Q: The target is a type II toxin-antitoxin system RelE/ParE family toxin from Bacillaceae: MHYASEDHSRILLSEEFCVSPQKDKRLGRDEDLLERIASSLDSLDDFGTDKNYYPAGNLEPKGDGWWCLRIRHKNNYWRILFRKVDLKNYGIINIFLKKENKISKRDWDTAKRIAKREGWL

The starting nanobody, numbered sequentially along its chain, is: EVQLQASGGGLVQAGGSLRLSCAASGRTIFYYYRAWFRQAPGKEREFVTAINWVNGITSYTDSVKGRFTISRDNAKNTVYLEMNSLKPEDTAVYYCATMVSGDYDLVPEESEYKYWGQGTQVTVSS

Predicted structure:
Amino acid sequence: MHYASEDHSRILLSEEFCVSPQKDKRLGRDEDLLERIASSLDSLDDFGTDKNYYPAGNLEPKGDGWWCLRIRHKNNYWRILFRKVDLKNYGIINIFLKKENKISKRDWDTAKRIAKREGWL
Amino acid sequence: EVQLQASGGGLVQAGGSLRLSCAASGRTIFYYYRAWFRQAPGKEREFVTAINWVNGITSYTDSVKGRFTISRDNAKNTVYLEMNSLKPEDTAVYYCATMVSGDYDLVPEESEYKYWGQGTQVTVSS
Repeated sequence: MHYASEDHSRILLSEEFCVSPQKDKRLGRDEDLLERIASSLDSLDDFGTDKNYYPAGNLEPKGDGWWCLRIRHKNNYWRILFRKVDLKNYGIINIFLKKENKISKRDWDTAKRIAKREGWL
Repeated sequence: EVQLQASGGGLVQAGGSLRLSCAASGRTIFYYYRAWFRQAPGKEREFVTAINWVNGITSYTDSVKGRFTISRDNAKNTVYLEMNSLKPEDTAVYYCATMVSGDYDLVPEESEYKYWGQGTQVTVSS
């Protein structure tokens, strides 16, 4: 689904990302976290994957066209997994909570299914 | 935070039509349930209609079914309420509201809506 925000012209959103606040109340009931996520997507919209515009560790390439935005909130790290779709657009796959820096095989399998469905490979 | 601006109210004869608009601005990501409520003088505010922006599913209170239509314009971040066959009983201040949304199969309770517009007056004369 393409998110039609006046401020996010380069950002395409998956349905899974859009519904994540309903699916995870740690996310959906935390207004500050939702605002931090929105600000991170503003940065992606404005600056793309130029690491010079991001704090160290917050923008991480994952190989084969995959990228991750890290959001530290309280004692947790939230991760937004995304891909560059074309010359200017980014496809946001999903968001998940991780204690470690590794993305599980299950999360990778899910991400690949979403990207294939949306045509963002 | 989200700002909602409702407009399009006015005075209309019974049987007439009006179209209300609710433009959203600010940080609207995740705020994909958009709803109309109304409050007649001396009465409790009541649900009228809602749209789930993610999947396009709509719901209506029984008294407006077949007469009112909710729709959206993604490019303008705006929802509309087209009101036809208006009755004096439809006289109220109409409010738009929003909350975080997703694949809900139920219409959220009024208390779950976080952001509210100021409202627009609709008056239907006999």

A: Every structure here, and every rise or fall in binding, is computed rather than measured.

Q: In the binder's CDR1, Y32 rests against target Y3 and C18. In CDR3, V100 and S101 only graze the target, while G102's backbone hydrogen-bonds to target Q22. Does Y32F/V100L/S101T/G102P favour or disfavour binding?

A: It strongly favours predicted binding, and this mutant becomes the reference. F32 adds target L13, L100 settles against target P21 and G28, and T101 meets target V19. Fuller nonpolar packing probably outweighs the hydrogen bonds lost at binder 102 and Y115, though no single mutation can take the credit.

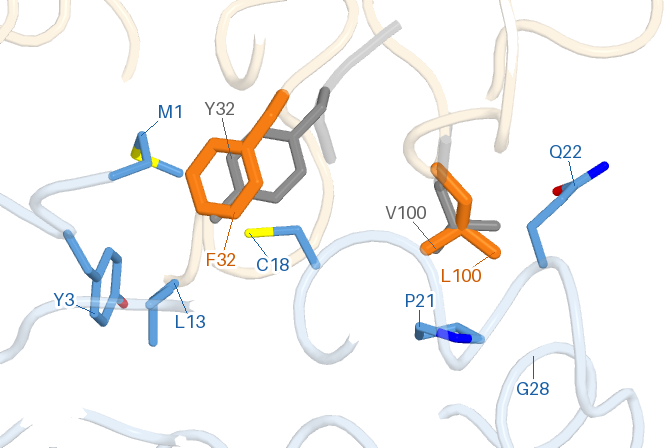
Y32F and V100L, old side chains gray and new orange, with target L13, C18, P21 and G28 in blue. These views use one predicted model apiece and draw its polar contacts as dashes; the text follows the consensus of the predictions, so the two can differ.

Q: Binder Y31 in CDR1 brushes target E31, and W53 in CDR2 brushes target M1. Would Y31L/W53I tighten or loosen the grip?

A: Loosen it, by prediction. Neither replacement keeps a steady contact, and binder V54 loses target E15. The aromatic rings may help shape the loops, but their own faint contacts explain little.

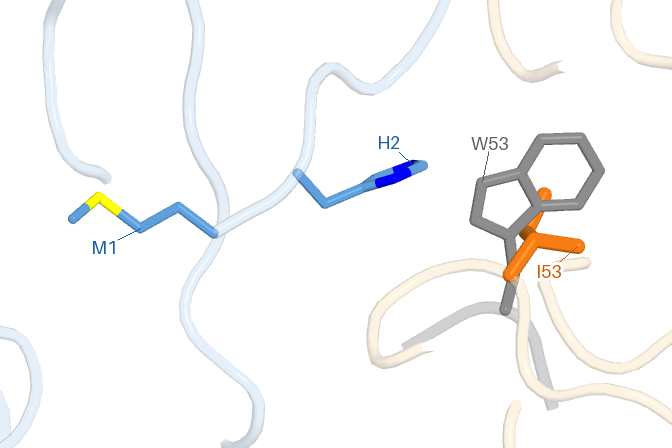
W53I beside target M1 and H2.

Q: Binder R27, in CDR1, forms salt bridges with target E35 and D42. I29 and F32 both touch target L13, and P102 skims target V19 and Q22. Is R27K/I29D/F32W/P102G an upgrade or a downgrade?

A: A large predicted downgrade, with no reliable placement on the target. A charge at 29 and a bulkier ring at 32 may both suit this nonpolar patch poorly.

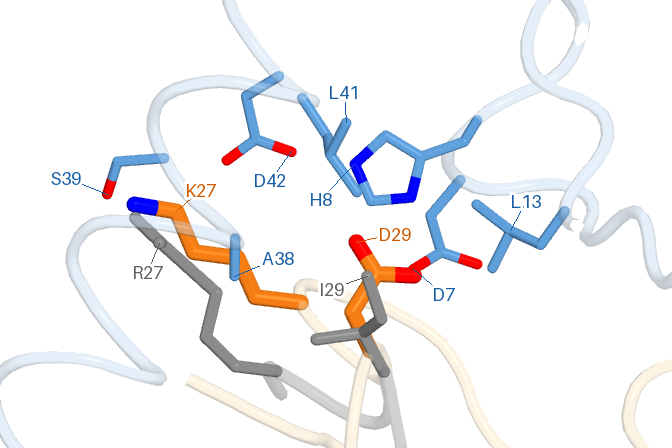
R27K and I29D with target L13, A38 and D42.

Q: Binder F32 lies against target Y3, L13 and C18, and L100 against target P21 and G28. Does F32Y/L100E hurt binding?

A: Yes, predicted binding suffers badly. Y32 loses target Y3, and E100 trades both of leucine's partners for target Q22. Both mutations likely put polar groups where nonpolar ones fit better.

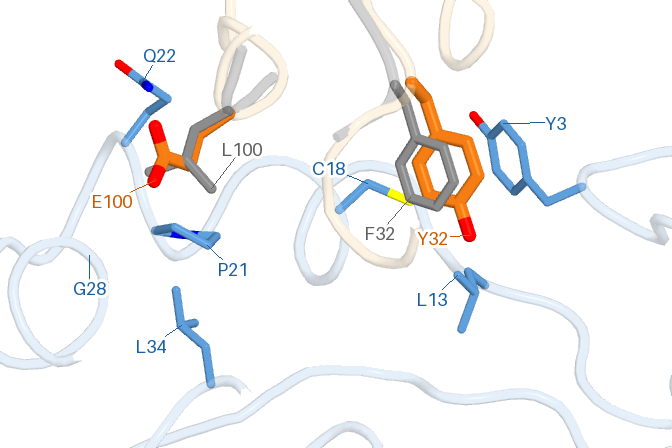
F32Y and L100E with target Y3, L13, P21 and Q22.

Q: Binder F30 nestles among target F17, C18, P21, L34 and I37. V54 touches target E15 and C18, P102 makes little contact, and D103 pairs with target K23. Does F30M/V54Y/P102M/D103K favour or disfavour binding?

A: It heavily disfavours modelled binding, leaving the complex uncertain. Plausible causes are removing a ring from a hydrophobic pocket and placing a positive charge beside target K23.

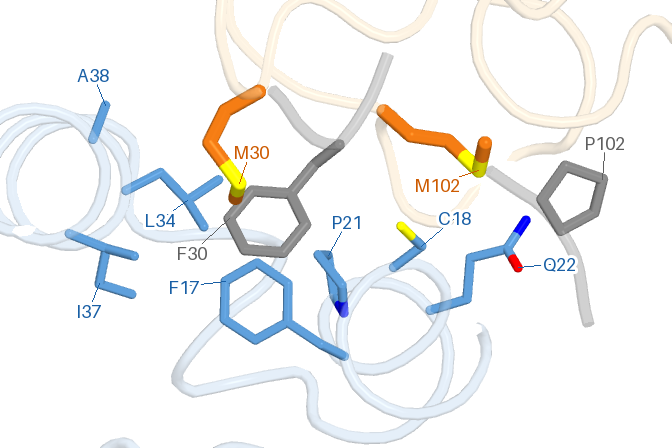
F30M and P102M with target F17, P21, Q22 and L34.

Q: With binder F30 in that pocket and F32 against target Y3, L13 and C18, would F30Y/F32Y tighten or loosen the grip?

A: It is expected to loosen it greatly, and no dependable binding position emerges. Each ring gains only a hydroxyl, which suggests a cost for burying polar groups here.

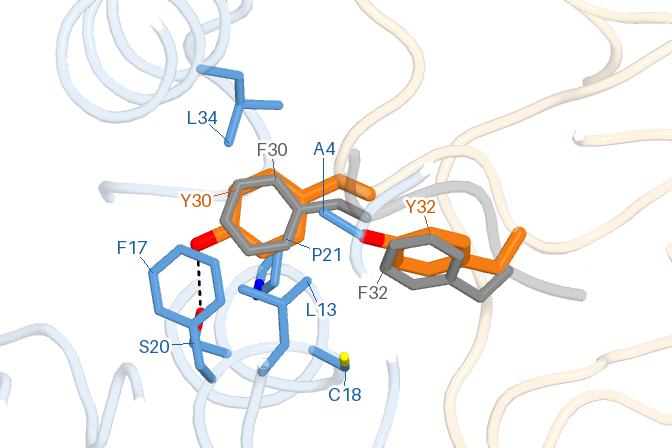
F30Y and F32Y with target L13, F17, C18 and L34.

Q: Binder R27 bridges to target E35 and D42, F30 and F32 share target C18, and T101 touches target V19. Is R27G/F30V/F32I/T101A an upgrade or a downgrade?

A: A steep computed downgrade, without a trustworthy bound structure. Every replacement is smaller, probably leaving too little surface to hold the target.

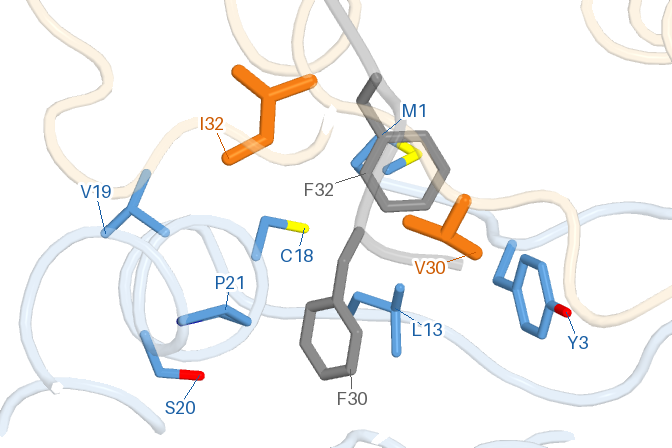
F30V and F32I, laid onto the reference's pose, with target Y3, L13, C18 and P21.

Q: Binder F32 contacts target Y3, L13 and C18, while D103 has its salt bridge to target K23. Does F32Y/D103Y hurt binding?

A: Yes, it lowers predicted binding. Y103 leans on target V19 and K23 but cannot form the salt bridge, and binder Y32 and I29 both lose target L13. Either the missing charge or the hydroxyl at 32 could be responsible.

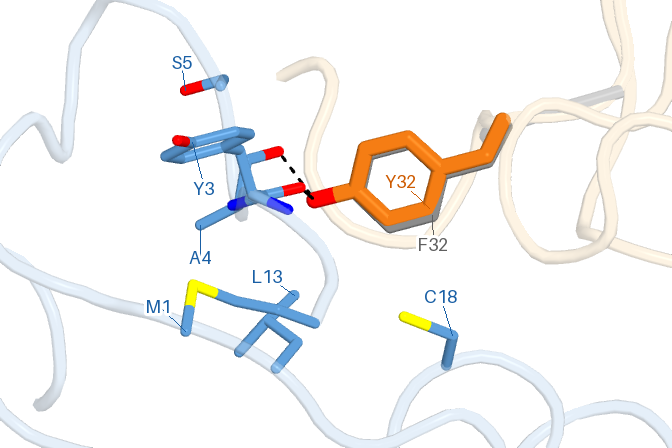
F32Y with target Y3, L13 and C18.

Q: In CDR3, binder L100 covers target P21 and G28, and K114 forms a salt bridge with target E31. Does L100I/K114L favour or disfavour binding?

A: It sharply disfavours predicted binding. I100 keeps only target P21, and L114 scarcely reaches target E31. Binder F30 also loses target C18, and T101 loses target V19. Isoleucine branches closer to the backbone and may disturb neighbouring packing, though that effect cannot be separated from the lost salt bridge.

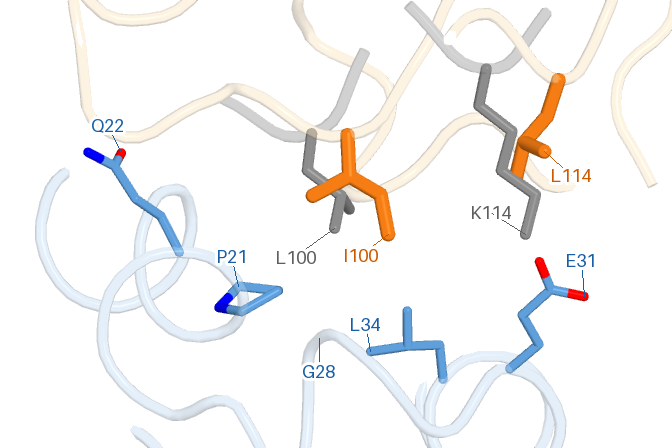
L100I and K114L with target P21, G28 and E31.

Q: Besides its salt bridges, binder R27 touches target A38 and hydrogen-bonds to target S39. K114 pairs with target E31. Would R27Y/K114D tighten or loosen the grip?

A: Tighten it, the prediction says, and this mutant becomes the reference. Y27 lies along target helix residues L34, E35 and A38, hydrogen-bonding to E35, while D114 pairs with target R29. Binder F30 gains target L27, and binder E1 and Y31 gain hydrogen bonds, although I29 leaves target L13 and D103 leaves target K23. Ring packing and the new charge pair may together repay the lost salt bridges.

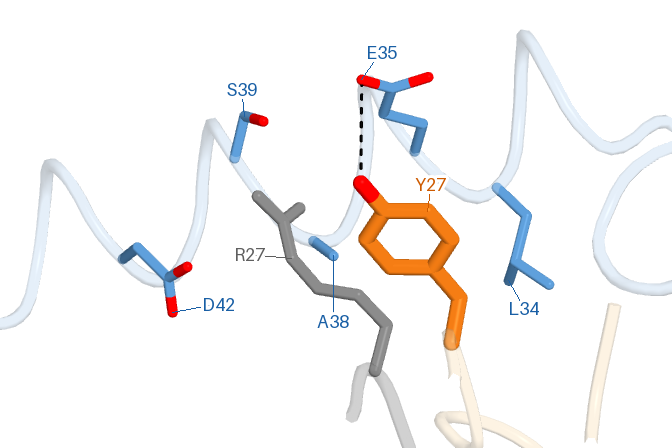
R27Y with target L34, E35, A38 and D42.

Q: Binder V54 now touches target M1, E15 and C18, and L100 target P21, G28 and R29. D103 meets target V19 and Q22, and D114 pairs with target R29. Is V54N/L100I/D103E/D114E an upgrade or a downgrade?

A: A major predicted downgrade, with no convincing docked arrangement. The charges are preserved, so the likelier culprits are altered side-chain shapes or added polarity at 54.

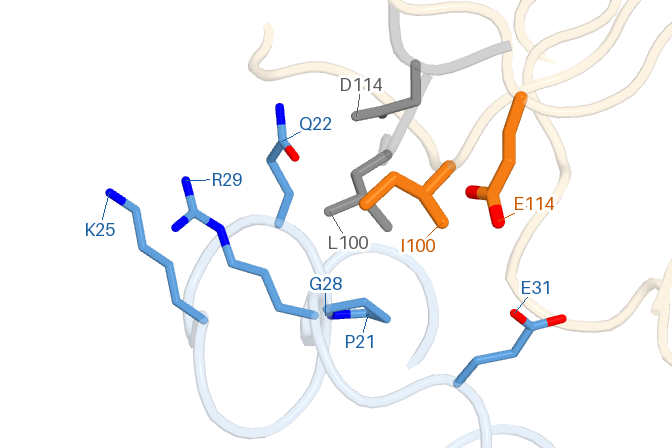
L100I and D114E with target P21, G28 and R29.

Q: Binder Y27 lines the target helix, F32 touches target M1, L13 and C18, P102 grazes the surface, and D114 holds target R29. Does Y27R/F32N/P102G/D114S hurt binding?

A: Yes, computed binding falls steeply, and the binder shifts. R27 recovers its salt bridges, but N32 touches only target Y3, S114 has no steady partner, and G102 stays peripheral. Since arginine served at 27 in earlier references, losing the ring at 32 and the charge at 114 may matter more.

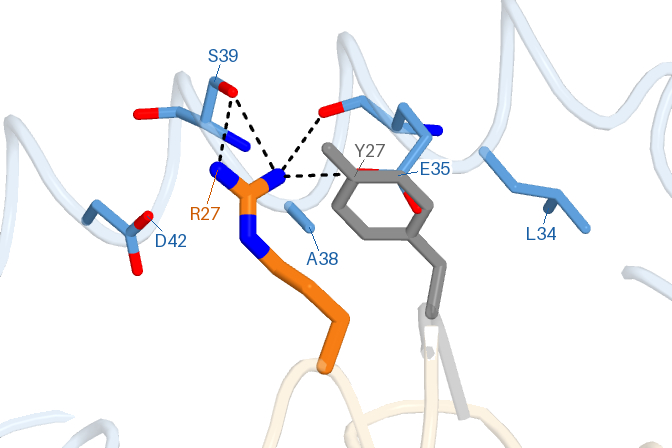
Y27R with target E35, A38, S39 and D42.

Q: Binder Y27 contacts target L34, E35 and A38, and I29 target Y3 and F17. T101 and D103 both meet target V19 and Q22. Does Y27P/I29V/T101S/D103E favour or disfavour binding?

A: It strongly disfavours expected binding. P27 retains only target E35, V29 exchanges target Y3 for A38, and S101 and E103 keep target Q22 but lose V19. Thinner packing in both loops is a likely reason.

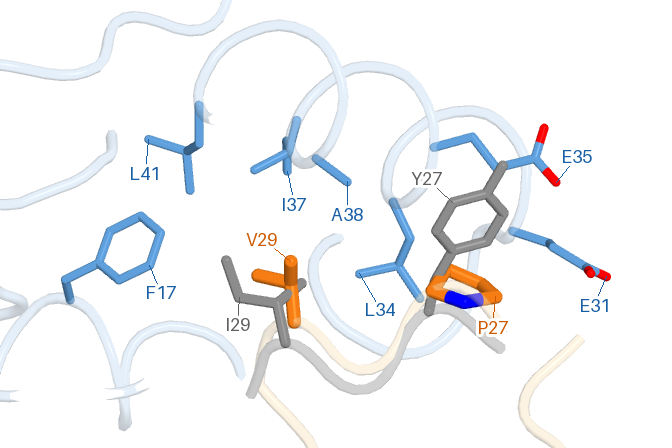
I29V and Y27P with target F17, L34, E35 and A38.

Q: Binder Y27 sits on the target helix, I29 on target Y3 and F17, and W53 lightly on target M1. Y31 hydrogen-bonds to target G28's backbone. Would Y27W/I29Y/Y31N/W53L tighten or loosen the grip?

A: Loosen it severely, by prediction, leaving the contacts uncertain. Larger residues at 27 and 29 may crowd the interface, and N31 may be too short for that hydrogen bond.

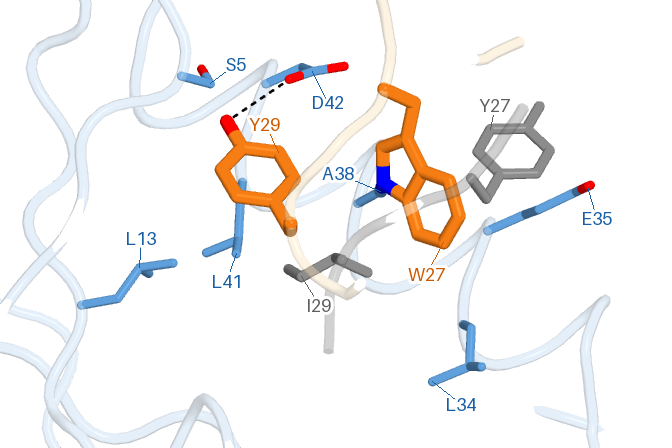
I29Y and Y27W with target L13, L34, E35 and A38.

Q: Given binder I29's packing against target Y3 and F17, and W53's faint contact with target M1, is I29D/W53D an upgrade or a downgrade?

A: A large modelled downgrade, with no credible placement. Burying aspartate beside aromatic rings is probably costly, consistent with the other I29D mutant, though neither isolates that mutation.

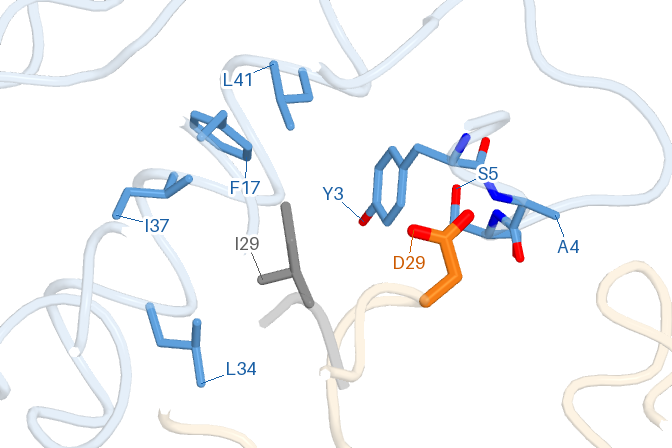
I29D, laid onto the reference's pose, with target Y3, F17 and L34.

Q: Which design comes out best?

A: The one carrying R27Y/Y32F/V100L/S101T/G102P/K114D, predicted to bind far better than the start: EVQLQASGGGLVQAGGSLRLSCAASGYTIFYFYRAWFRQAPGKEREFVTAINWVNGITSYTDSVKGRFTISRDNAKNTVYLEMNSLKPEDTAVYYCATMLTPDYDLVPEESEYDYWGQGTQVTVSS

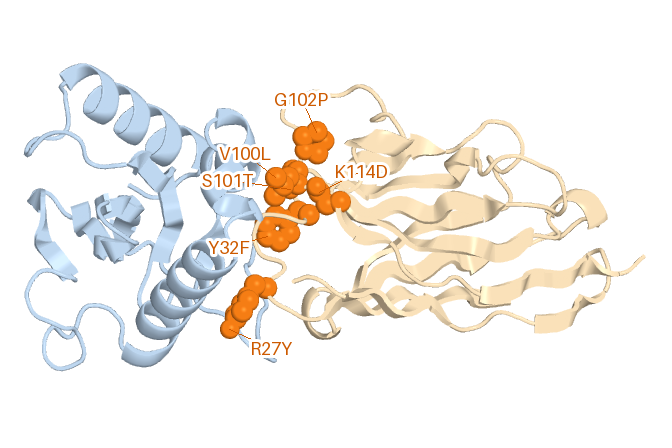
The final complex, target pale blue and binder pale orange, with side chains changed from the start as orange spheres.

Q: What does this target want from a binder?

A: The predictions favour a closely fitted, largely nonpolar CDR1. That means phenylalanine at 30 in the pocket around target F17, P21 and L34, phenylalanine at 32 against target L13 and C18, and isoleucine at 29. Tyrosines at 27 and 31 combine packing with hydrogen bonds, while CDR2's V54 extends the nonpolar surface.

In CDR3, they favour leucine at 100 over target P21 and G28, threonine at 101 against target V19, and aspartate at 114 facing target R29, the last in company with binder Y27.

Because the mutations come in groups, these individual preferences are inferences. The predictions argue against charge at binder 29 or 100, hydroxyls or smaller side chains at 30 and 32, and assuming that mild swaps such as L100I, or replacing a lightly contacting residue such as W53, come free.